Redesigning a minibinder against RecN

The target is the DNA repair protein RecN from Sphaerochaeta sp.

Target sequence: MLRSKRREAAQRLQREVEERLKSLGMKEARFSILFQEIEPGPSGADEVSFAICANPGLPMRSIKDVASGGELSRIMLAVKTSLAESDSIPTLIFDEVDAGIGGSVALSVAQQLVHLGRTHQVIVITHLASIASKADTQFVVSKDIRNQMSYSTIRIVKGSERQKEIARMLSGDDNSPESLEHAKKLLQETP

Starting binder, 65 residues: DEERLYVVVFTANKGVEYVGSEVSYDEDDDEYSVVLILKTKYEDGSETYTRIELTFRRSRRRRRR

Predicted structure:
């Protein structure tokens, strides 16, 4: 009975993940959940692995073996979003989720990140204004050179400073009236 | 100015406050190490501090574009 219910839940999860992957730019992907039996322990009882086939006709493979970093990150976004209500981990980190995408796919990524943020603290490294503008907090990481020494810094940007950074993400020019106006519109469209 | 990275946070929890950070860059691996220290205040008045470590790289191995 327990194994049957777990397999039914896995089938529902597989379908939901595949649907989310379509909106994240992976329309041909097939996704599968593989259970590996392990003894129950302090850290948990289940070990799960994920397999994907990006193109029809290719064999299913572990996502670690076949997906690019950006595709892997988007697959994990789809999985974590599908599991959001049952996931006990409070903080999630995504890197490269924006790699190789733009336009409507970037918007879909941003929308899923907003949704996941309702139940988790979601931290994302991004270069896309369409994603960053939807976030609640934005940090800038940059190099600084003082007294001929190089060091890295991180700071929060808010208000007009955030608008300038969003404008920079759009065009590389944080002083152009057109870029600043575009950045303002993006920030005003936050849910 | 030319090599800025952006870290963004999505959360509906308004009781979260950023209270500290550390960052370093490893040139050999083209990799940032970022630590964020967050304070979360709950409705019962209790507070927790969370140390979040990020390690991420600028995909130097994908240098084709």
């Amino acid at each position: 009975m327990l194994r049957s219910k777990r397999r039914e839940a896995a089938q529902r999860l597989q379908r939901e993940v595949e649907e989310r992957l379509k909106s994240l730019g992976m329309k041909e992907a097939r996704f599968s959940i593989l259970f590996q039996e392990i003894e129950p322990g302090p850290s948990g009882a289940d070990e799960v692995s994920f397999a994907i086939c990006a193109n029809p006709g290719l064999p299913m493979r572990s996502i670690k073996d076949v997906a690019s970093g950006g595709e892997l990150s988007r697959i994990m976004l789809a999985v974590k979003t599908s599991l959001a209500e049952s996931d006990s981990i409070p903080t999630l980190i995504f890197d490269e989720v924006d790699a190789g995408i733009g336009g409507s796919v970037a918007l879909s990524v941003a929308q899923q990140l907003v949704h996941l943020g309702r139940t988790h603290q979601v931290i994302v490294i991004t270069h896309l204004a369409s994603i960053a503008s939807k976030a609640d907090t934005q940090f800038v990481v940059s190099k600084d050179i003082r007294n001929q020494m190089s060091y890295s810094t991180i700071r929060i940007v808010k208000g007009s400073e955030r608008q300038k950074e969003i404008a920079r993400m759009l065009s590389g020019d944080d002083n152009s009236p057109e870029s600043l106006e575009h950045a303002k519109k993006l920030l005003q469209e936050t849910p | 100015d030319e090599e800025r990275l952006y870290v963004v946070v999505f959360t509906a929890n308004k009781g979260v406050e950023y209270v500290g950070s550390e960052v370093s860059y490893d040139e050999d691996d083209d990799e940032y190490s970022v630590v964020l220290i967050l304070k979360t205040k709950y409705e019962d008045g209790s507070e927790t501090y969370t140390r979040i470590e990020l390690t991420f790289r600028r995909s130097r191995r994908r240098r084709r574009r």

All structures and binding effects here come from computation, not from laboratory measurement.

Round 1 makes Val7→Ser + Glu53→Tyr in the starting binder, our initial reference. Val7, in the first strand, pairs its backbone with target Phe139, while Glu53 has no stable contact. The substitutions are predicted to reduce affinity. The variant has no reliable docked position, so there are no contacts to interpret, though serine's weaker preference for strands may matter.

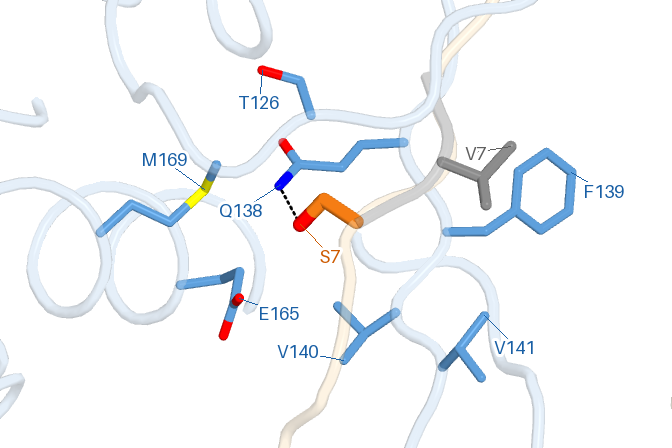
Val7→Ser near target Phe139 and Val140, with the old side chain gray, the new one orange and target residues blue. The close-ups each come from a single predicted structure, whose polar contacts are dashed; a bond that most other predictions lack is treated as absent in the text.

Round 2 tries Glu2→Lys + Arg4→Tyr. Glu2 grazes target Arg168, and Arg4 forms a salt bridge with target Glu165 but sits near the like charges of Arg155 and Arg168. Predicted affinity comes out even with the reference. Lys2 brushes target Lys143 and Asp144, and Tyr4 rests against Ser142 and Arg168. Losing the bridge and relieving the repulsion may cancel.

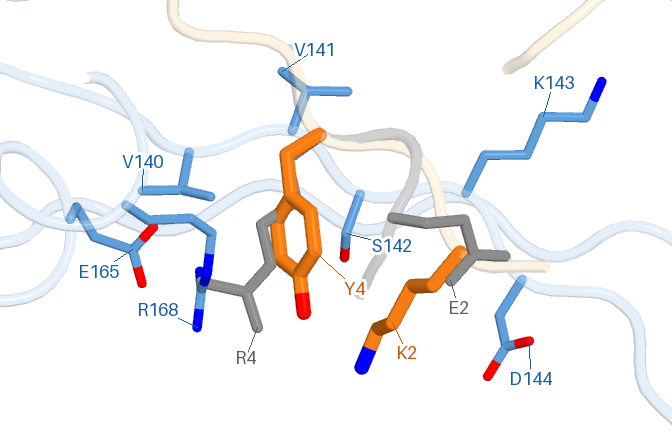
Arg4→Tyr and Glu2→Lys with target Ser142, Asp144, Glu165 and Arg168.

Round 3 is Tyr6→Asp + Tyr18→Phe. Tyr6 hydrogen-bonds to target Glu165 and lies against Gln138, Val140 and Met169; Tyr18, in the second strand, touches target Phe139. In simulations, the variant binds about as favorably as the reference. Asp6 hydrogen-bonds to target Gln138 and bridges to Arg168, but nearby Glu165 probably repels it. Phe18 keeps target Phe139 and adds Ile154.

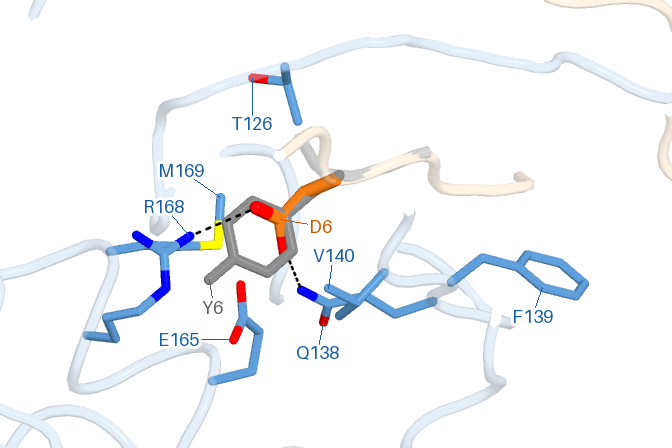
Tyr6→Asp among target Gln138, Glu165 and Arg168.

Round 4 combines Tyr6→Asn + Val23→Glu. Tyr6 again starts beside target Glu165, and Val23, in the second strand, lies against target Ser152, Thr153 and Ile154. The variant gains predicted affinity and becomes the reference. Asn6 hydrogen-bonds to both target Gln138 and Glu165, without aspartate's charge. Glu23 forms a salt bridge with target Lys143 and hydrogen bonds with Ser152. Both look well matched to their polar neighbors, but the binder also shifts, and neither can take sole credit.

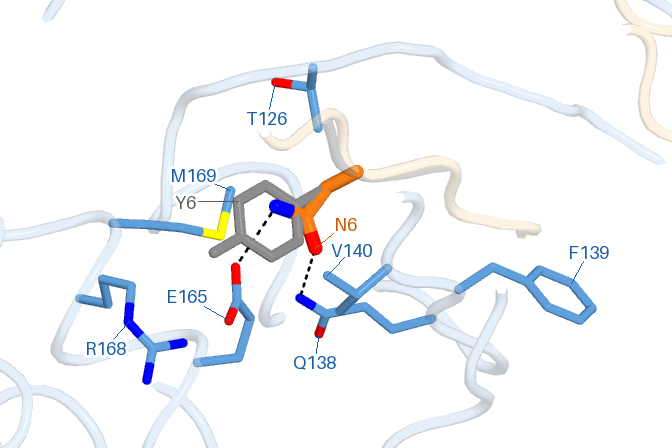
Tyr6→Asn among target Gln138, Glu165 and Met169.

Round 5 tests Leu5→Trp + Val8→Ile. Leu5 pairs its backbone with target Val141, and Val8 nestles among target Val124, Thr126, Ala132, Ala135 and Gln138. The variant is expected to fall short of the reference. Trp5 reaches target Ile125 and Ile8 adds Ile131, so lost contacts at these positions are not the explanation. One of the larger side chains may crowd the interface.

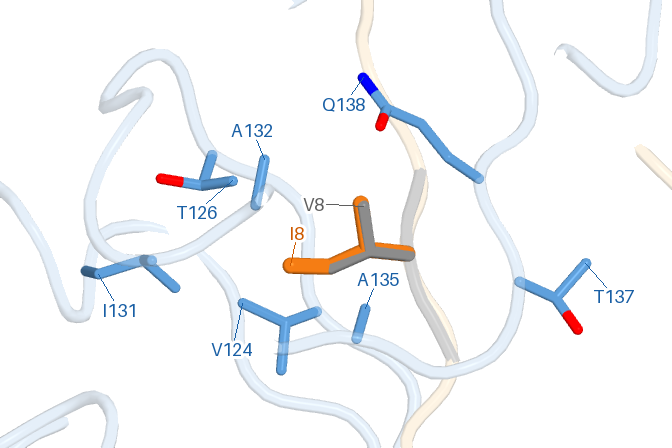
Val8→Ile among target Val124, Ile131, Ala132 and Ala135.

Round 6 makes Glu23→Thr + Tyr42→Leu. Glu23 holds target Lys143 and Ser152, while Tyr42, in the third strand, touches target Pro90 and hydrogen-bonds to Thr91. The substitutions sharply reduce predicted affinity. Thr23 only skims target Ser152, and Leu42 has no lasting contact. Threonine is short and uncharged and leucine has no hydroxyl, so the likely cost is the lost polar bonds at one or both sites.

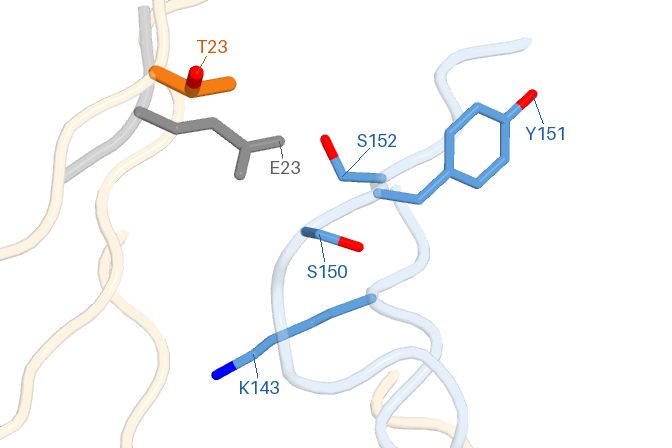
Glu23→Thr near target Lys143 and Ser152.

Round 7 is Glu3→Gln + Ile52→Val. Glu3 pairs its backbone with target Lys143 and touches Ile145; Ile52, in the fourth strand, sits against target Ile123 and Ile125. Modelled affinity comes out ahead, making this the reference. Both new residues keep the same partners, so the contacts do not explain the gain. Removing a charge or trimming a methyl group may ease the fit.

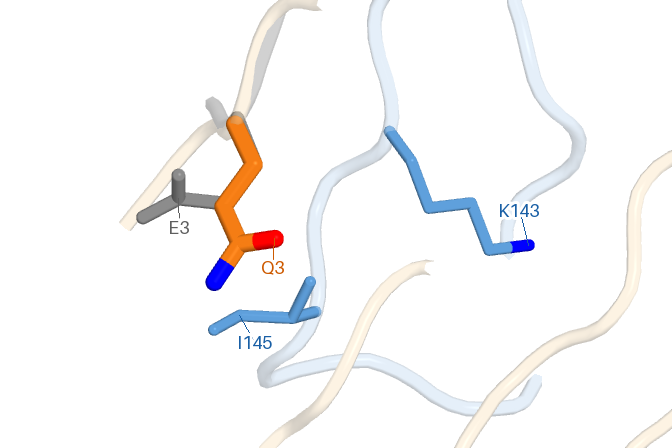
Glu3→Gln beside target Lys143 and Ile145.

Round 8 tries Leu5→Glu + Arg65→Lys. Leu5 meets target Val141 through its backbone, and Arg65, at the tail's end, makes no persistent contact. The simulated variant binds about as favorably as the reference. Glu5 keeps the backbone bond and Lys65 stays free, suggesting that neither original side chain contributes much.

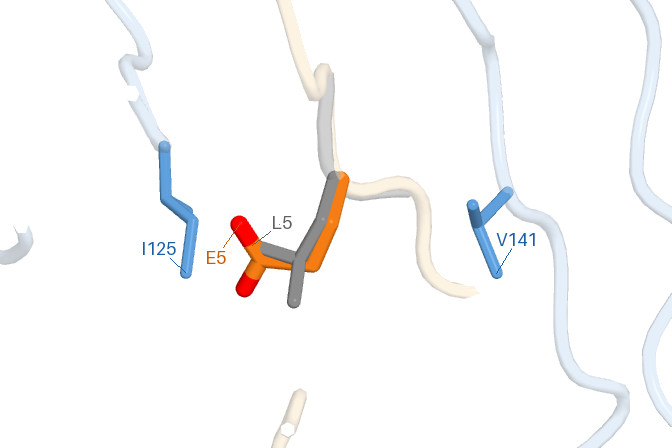
Leu5→Glu near target Ile125 and Val141.

Round 9 brings together Arg4→Tyr + Thr11→Ala + Leu36→Met. Arg4 still bridges to target Glu165 near two target arginines. Thr11, in the loop after the first strand, has a backbone hydrogen bond to target Asp136, and Leu36, in the third strand, touches target Val141 and Ile154. The variant is predicted to gain affinity and becomes the reference. Tyr4 lies against target Ser142 and Arg168, Ala11 keeps its bond and adds Gln121, and Met36 extends to Phe139. Flexible methionine may cover that hydrophobic patch better. Tyr4 brought no gain in round 2, but its companions differed, so the credit stays shared.

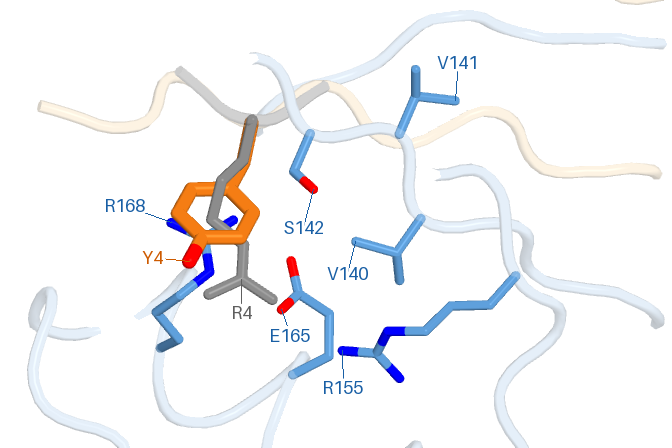
Arg4→Tyr near target Ser142, Glu165 and Arg168.

Round 10 tests Val8→Phe + Arg57→Met. Val8 occupies the pocket by target Ala132 and Ala135, and Arg57, in the fourth strand, grazes target Ile145. The variant is expected to fall far short of the reference. Met57 is similarly peripheral. Phe8 reaches target Met169 but loses side-chain contact with Val124, and binder Asn6 loses its hydrogen bonds to target Thr126 and Glu165. The ring probably overfills the pocket and displaces the strand, which would also fit the result with Ile8.

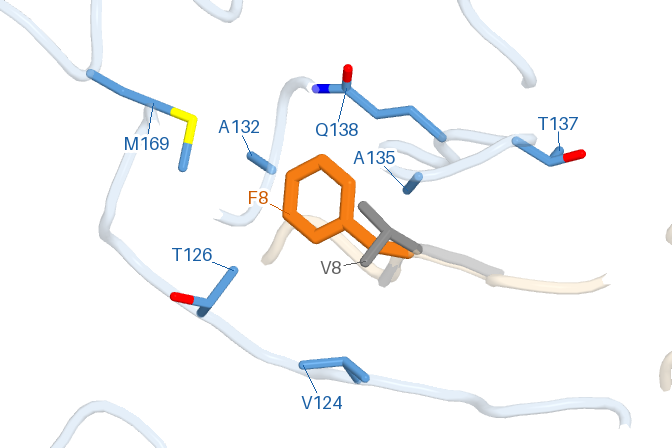
Val8→Phe among target Val124, Ala132, Ala135 and Met169.

Round 11 makes Arg57→Lys + Arg62→Gln. Arg57 just reaches target Ile145, and Arg62, in the tail, has no regular partner. The substitutions are predicted to be roughly neutral for affinity. Lys57 keeps the glancing contact and Gln62 makes none, as fits positions outside the main interface.

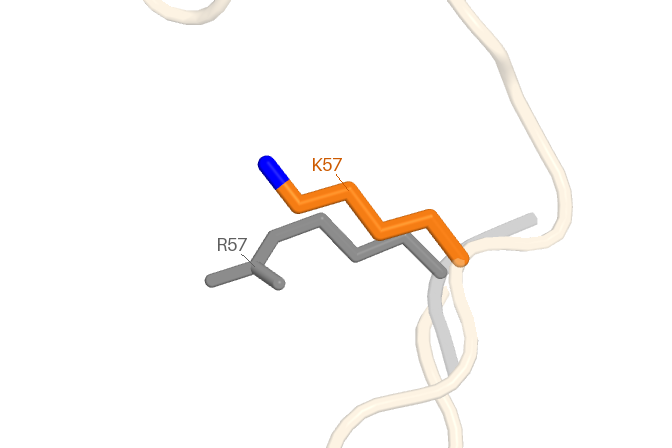
Arg57→Lys, with no target residue close enough to draw.

Round 12 is Asp1→Ser + Val7→Asn + Val34→Ile. Asp1 touches target Arg146, Val7 pairs with target Phe139, and Val34, in the third strand, touches target Ser152. Computed affinity comes out far behind the reference. Ser1 stays by target Arg146 and Ile34 moves to Lys143. More tellingly, Asn7 takes over the target partners of Asn6 (Thr126, Gln138 and Glu165), and Tyr4 replaces Gln3 opposite target Lys143. The strand appears to slip by one residue, perhaps because a polar side chain at position 7 destabilizes the original alignment, as serine may have done in round 1.

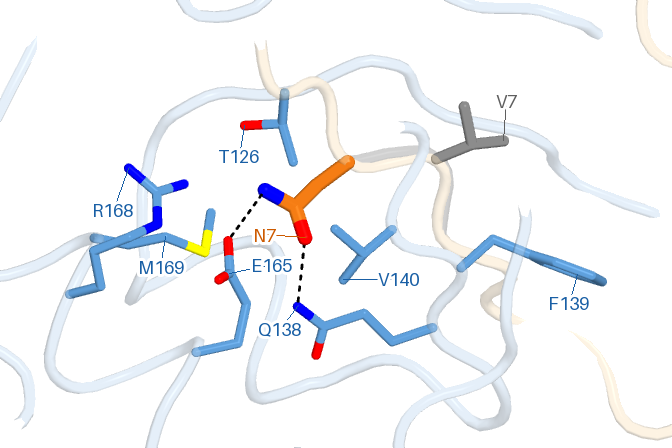
Val7→Asn with target Thr126, Gln138, Phe139 and Glu165.

Round 13 tries Glu2→Lys + Leu5→Ser. Glu2 now touches target Asp144, and Leu5 pairs with target Val141. In the modelled complex, the variant binds about as favorably as the reference. Lys2 and Ser5 preserve those contacts. Lysine forms no salt bridge with the target aspartate, which may be why reversing the charge brings nothing.

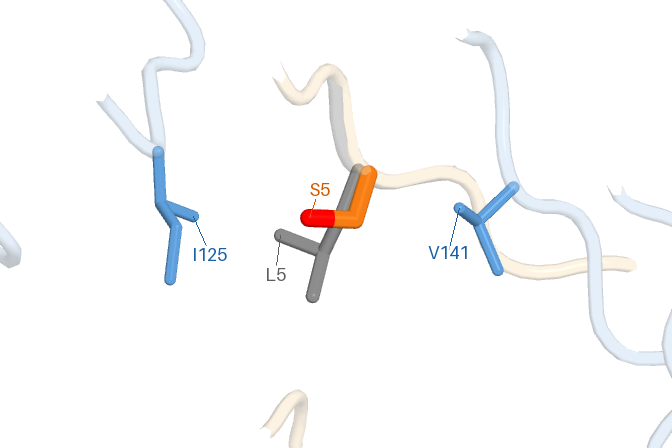
Leu5→Ser near target Ile125 and Val141.

Round 14 combines Asp1→Gly + Ala12→Pro. Asp1 rests against target Arg146, and Ala12, in the loop, shares a backbone hydrogen bond with target Gly117. The variant keeps about the same predicted affinity. Gly1 brushes the target from Lys143 to Arg146. Pro12, which has no backbone NH, loses the bond but touches target Asp136, possibly compensating.

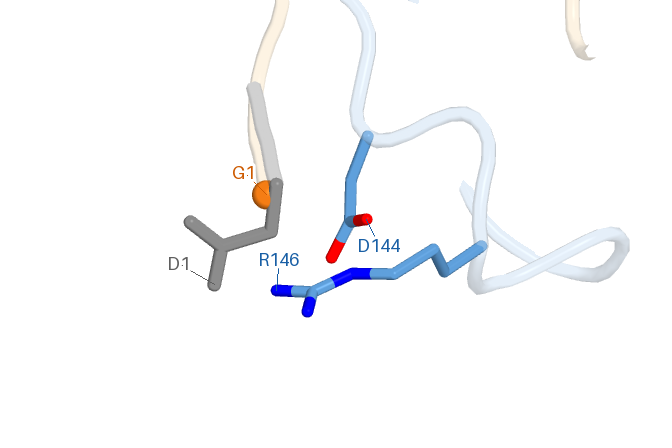
Asp1→Gly near target Asp144 and Arg146.

Round 15 tests Ala12→Leu + Tyr18→Met. Ala12 bonds to target Gly117, and Tyr18 covers target Phe139 and Ile154. The variant is expected to fall well short of the reference. Leu12 keeps the bond and adds target Arg118, Met18 keeps both partners, and binder Val16 loses target Thr137. These modest changes hardly explain the drop. Since Pro12 and Phe18 were tolerated, bulk in the loop or loss of the aromatic ring could be responsible.

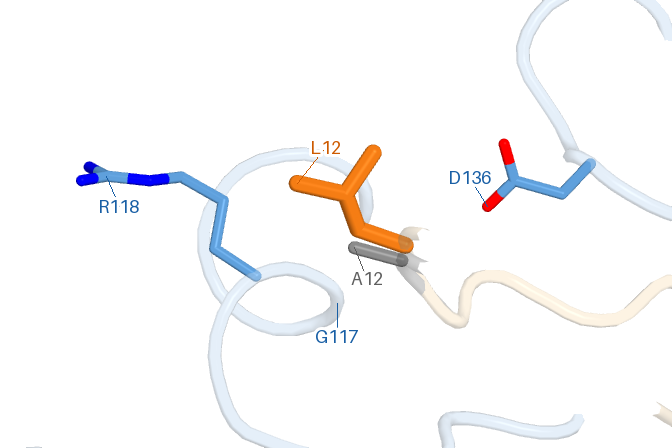
Ala12→Leu near target Gly117, Arg118 and Asp136.

Round 16 makes Leu5→Gln + Val34→Ile + Leu38→Phe. Leu5 pairs with target Val141, Val34 touches target Ser152, and Leu38, in the third strand, touches target Phe139. The substitutions leave predicted affinity about unchanged. Gln5 keeps the backbone bond, Ile34 makes only light contacts, and Phe38 adds target Ile123. Binder Val9 and Val16 lose target Thr137, so gains and losses may balance. Ile34 being tolerated here points further toward Asn7 in round 12.

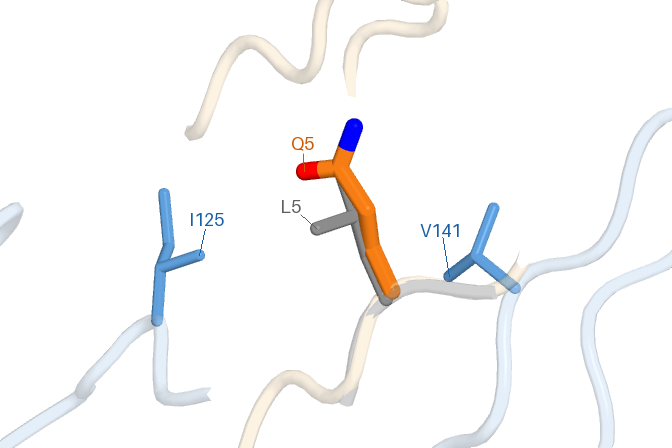
Leu5→Gln near target Ile125 and Val141.

The best design is the round 9 variant, carrying Glu3→Gln + Arg4→Tyr + Tyr6→Asn + Thr11→Ala + Val23→Glu + Leu36→Met + Ile52→Val. It is predicted to bind far better than the start, with a confidently modelled interface.

Its sequence: DEQYLNVVVFAANKGVEYVGSEESYDEDDDEYSVVMILKTKYEDGSETYTRVELTFRRSRRRRRR

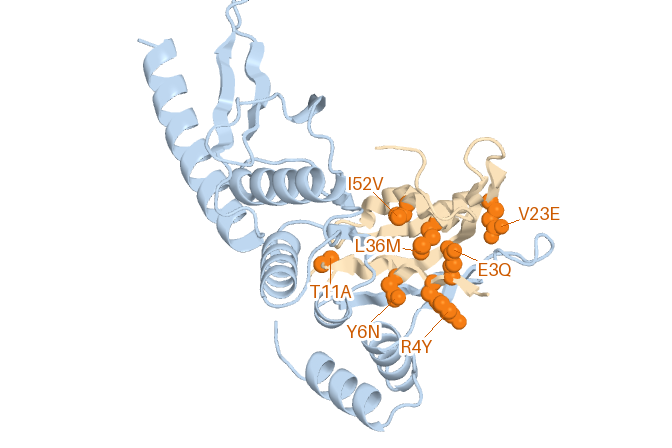
The whole final complex, with the target pale blue, the binder pale orange and the side chains that differ from the start as orange spheres.

The predictions favor a binder whose first strand pairs with two target strands, Val122 to Thr126 and the stretch leading to Lys143. Along that binder strand they favor a neutral hydrogen-bonding residue such as asparagine at position 6, and valine at 7 and 8. Phe10, never varied, sits among target Leu113, Val114 and Ile131. Elsewhere, the favored designs offer Glu23 to target Lys143 and Ser152, and cover target Phe139, Val141, Ile154, Ile123 and Ile125 with an aromatic residue at 18 and hydrophobic ones such as Met36 and Val52.

Binder positions 1, 2 and 5 and the tail look permissive, although tryptophan at 5 is suspect. Since every substitution came with others, the cautions are inferences: avoid polar residues at 7, larger ones at 8, stripping the polar groups from 23 and 42 together, and pairing leucine at 12 with methionine at 18.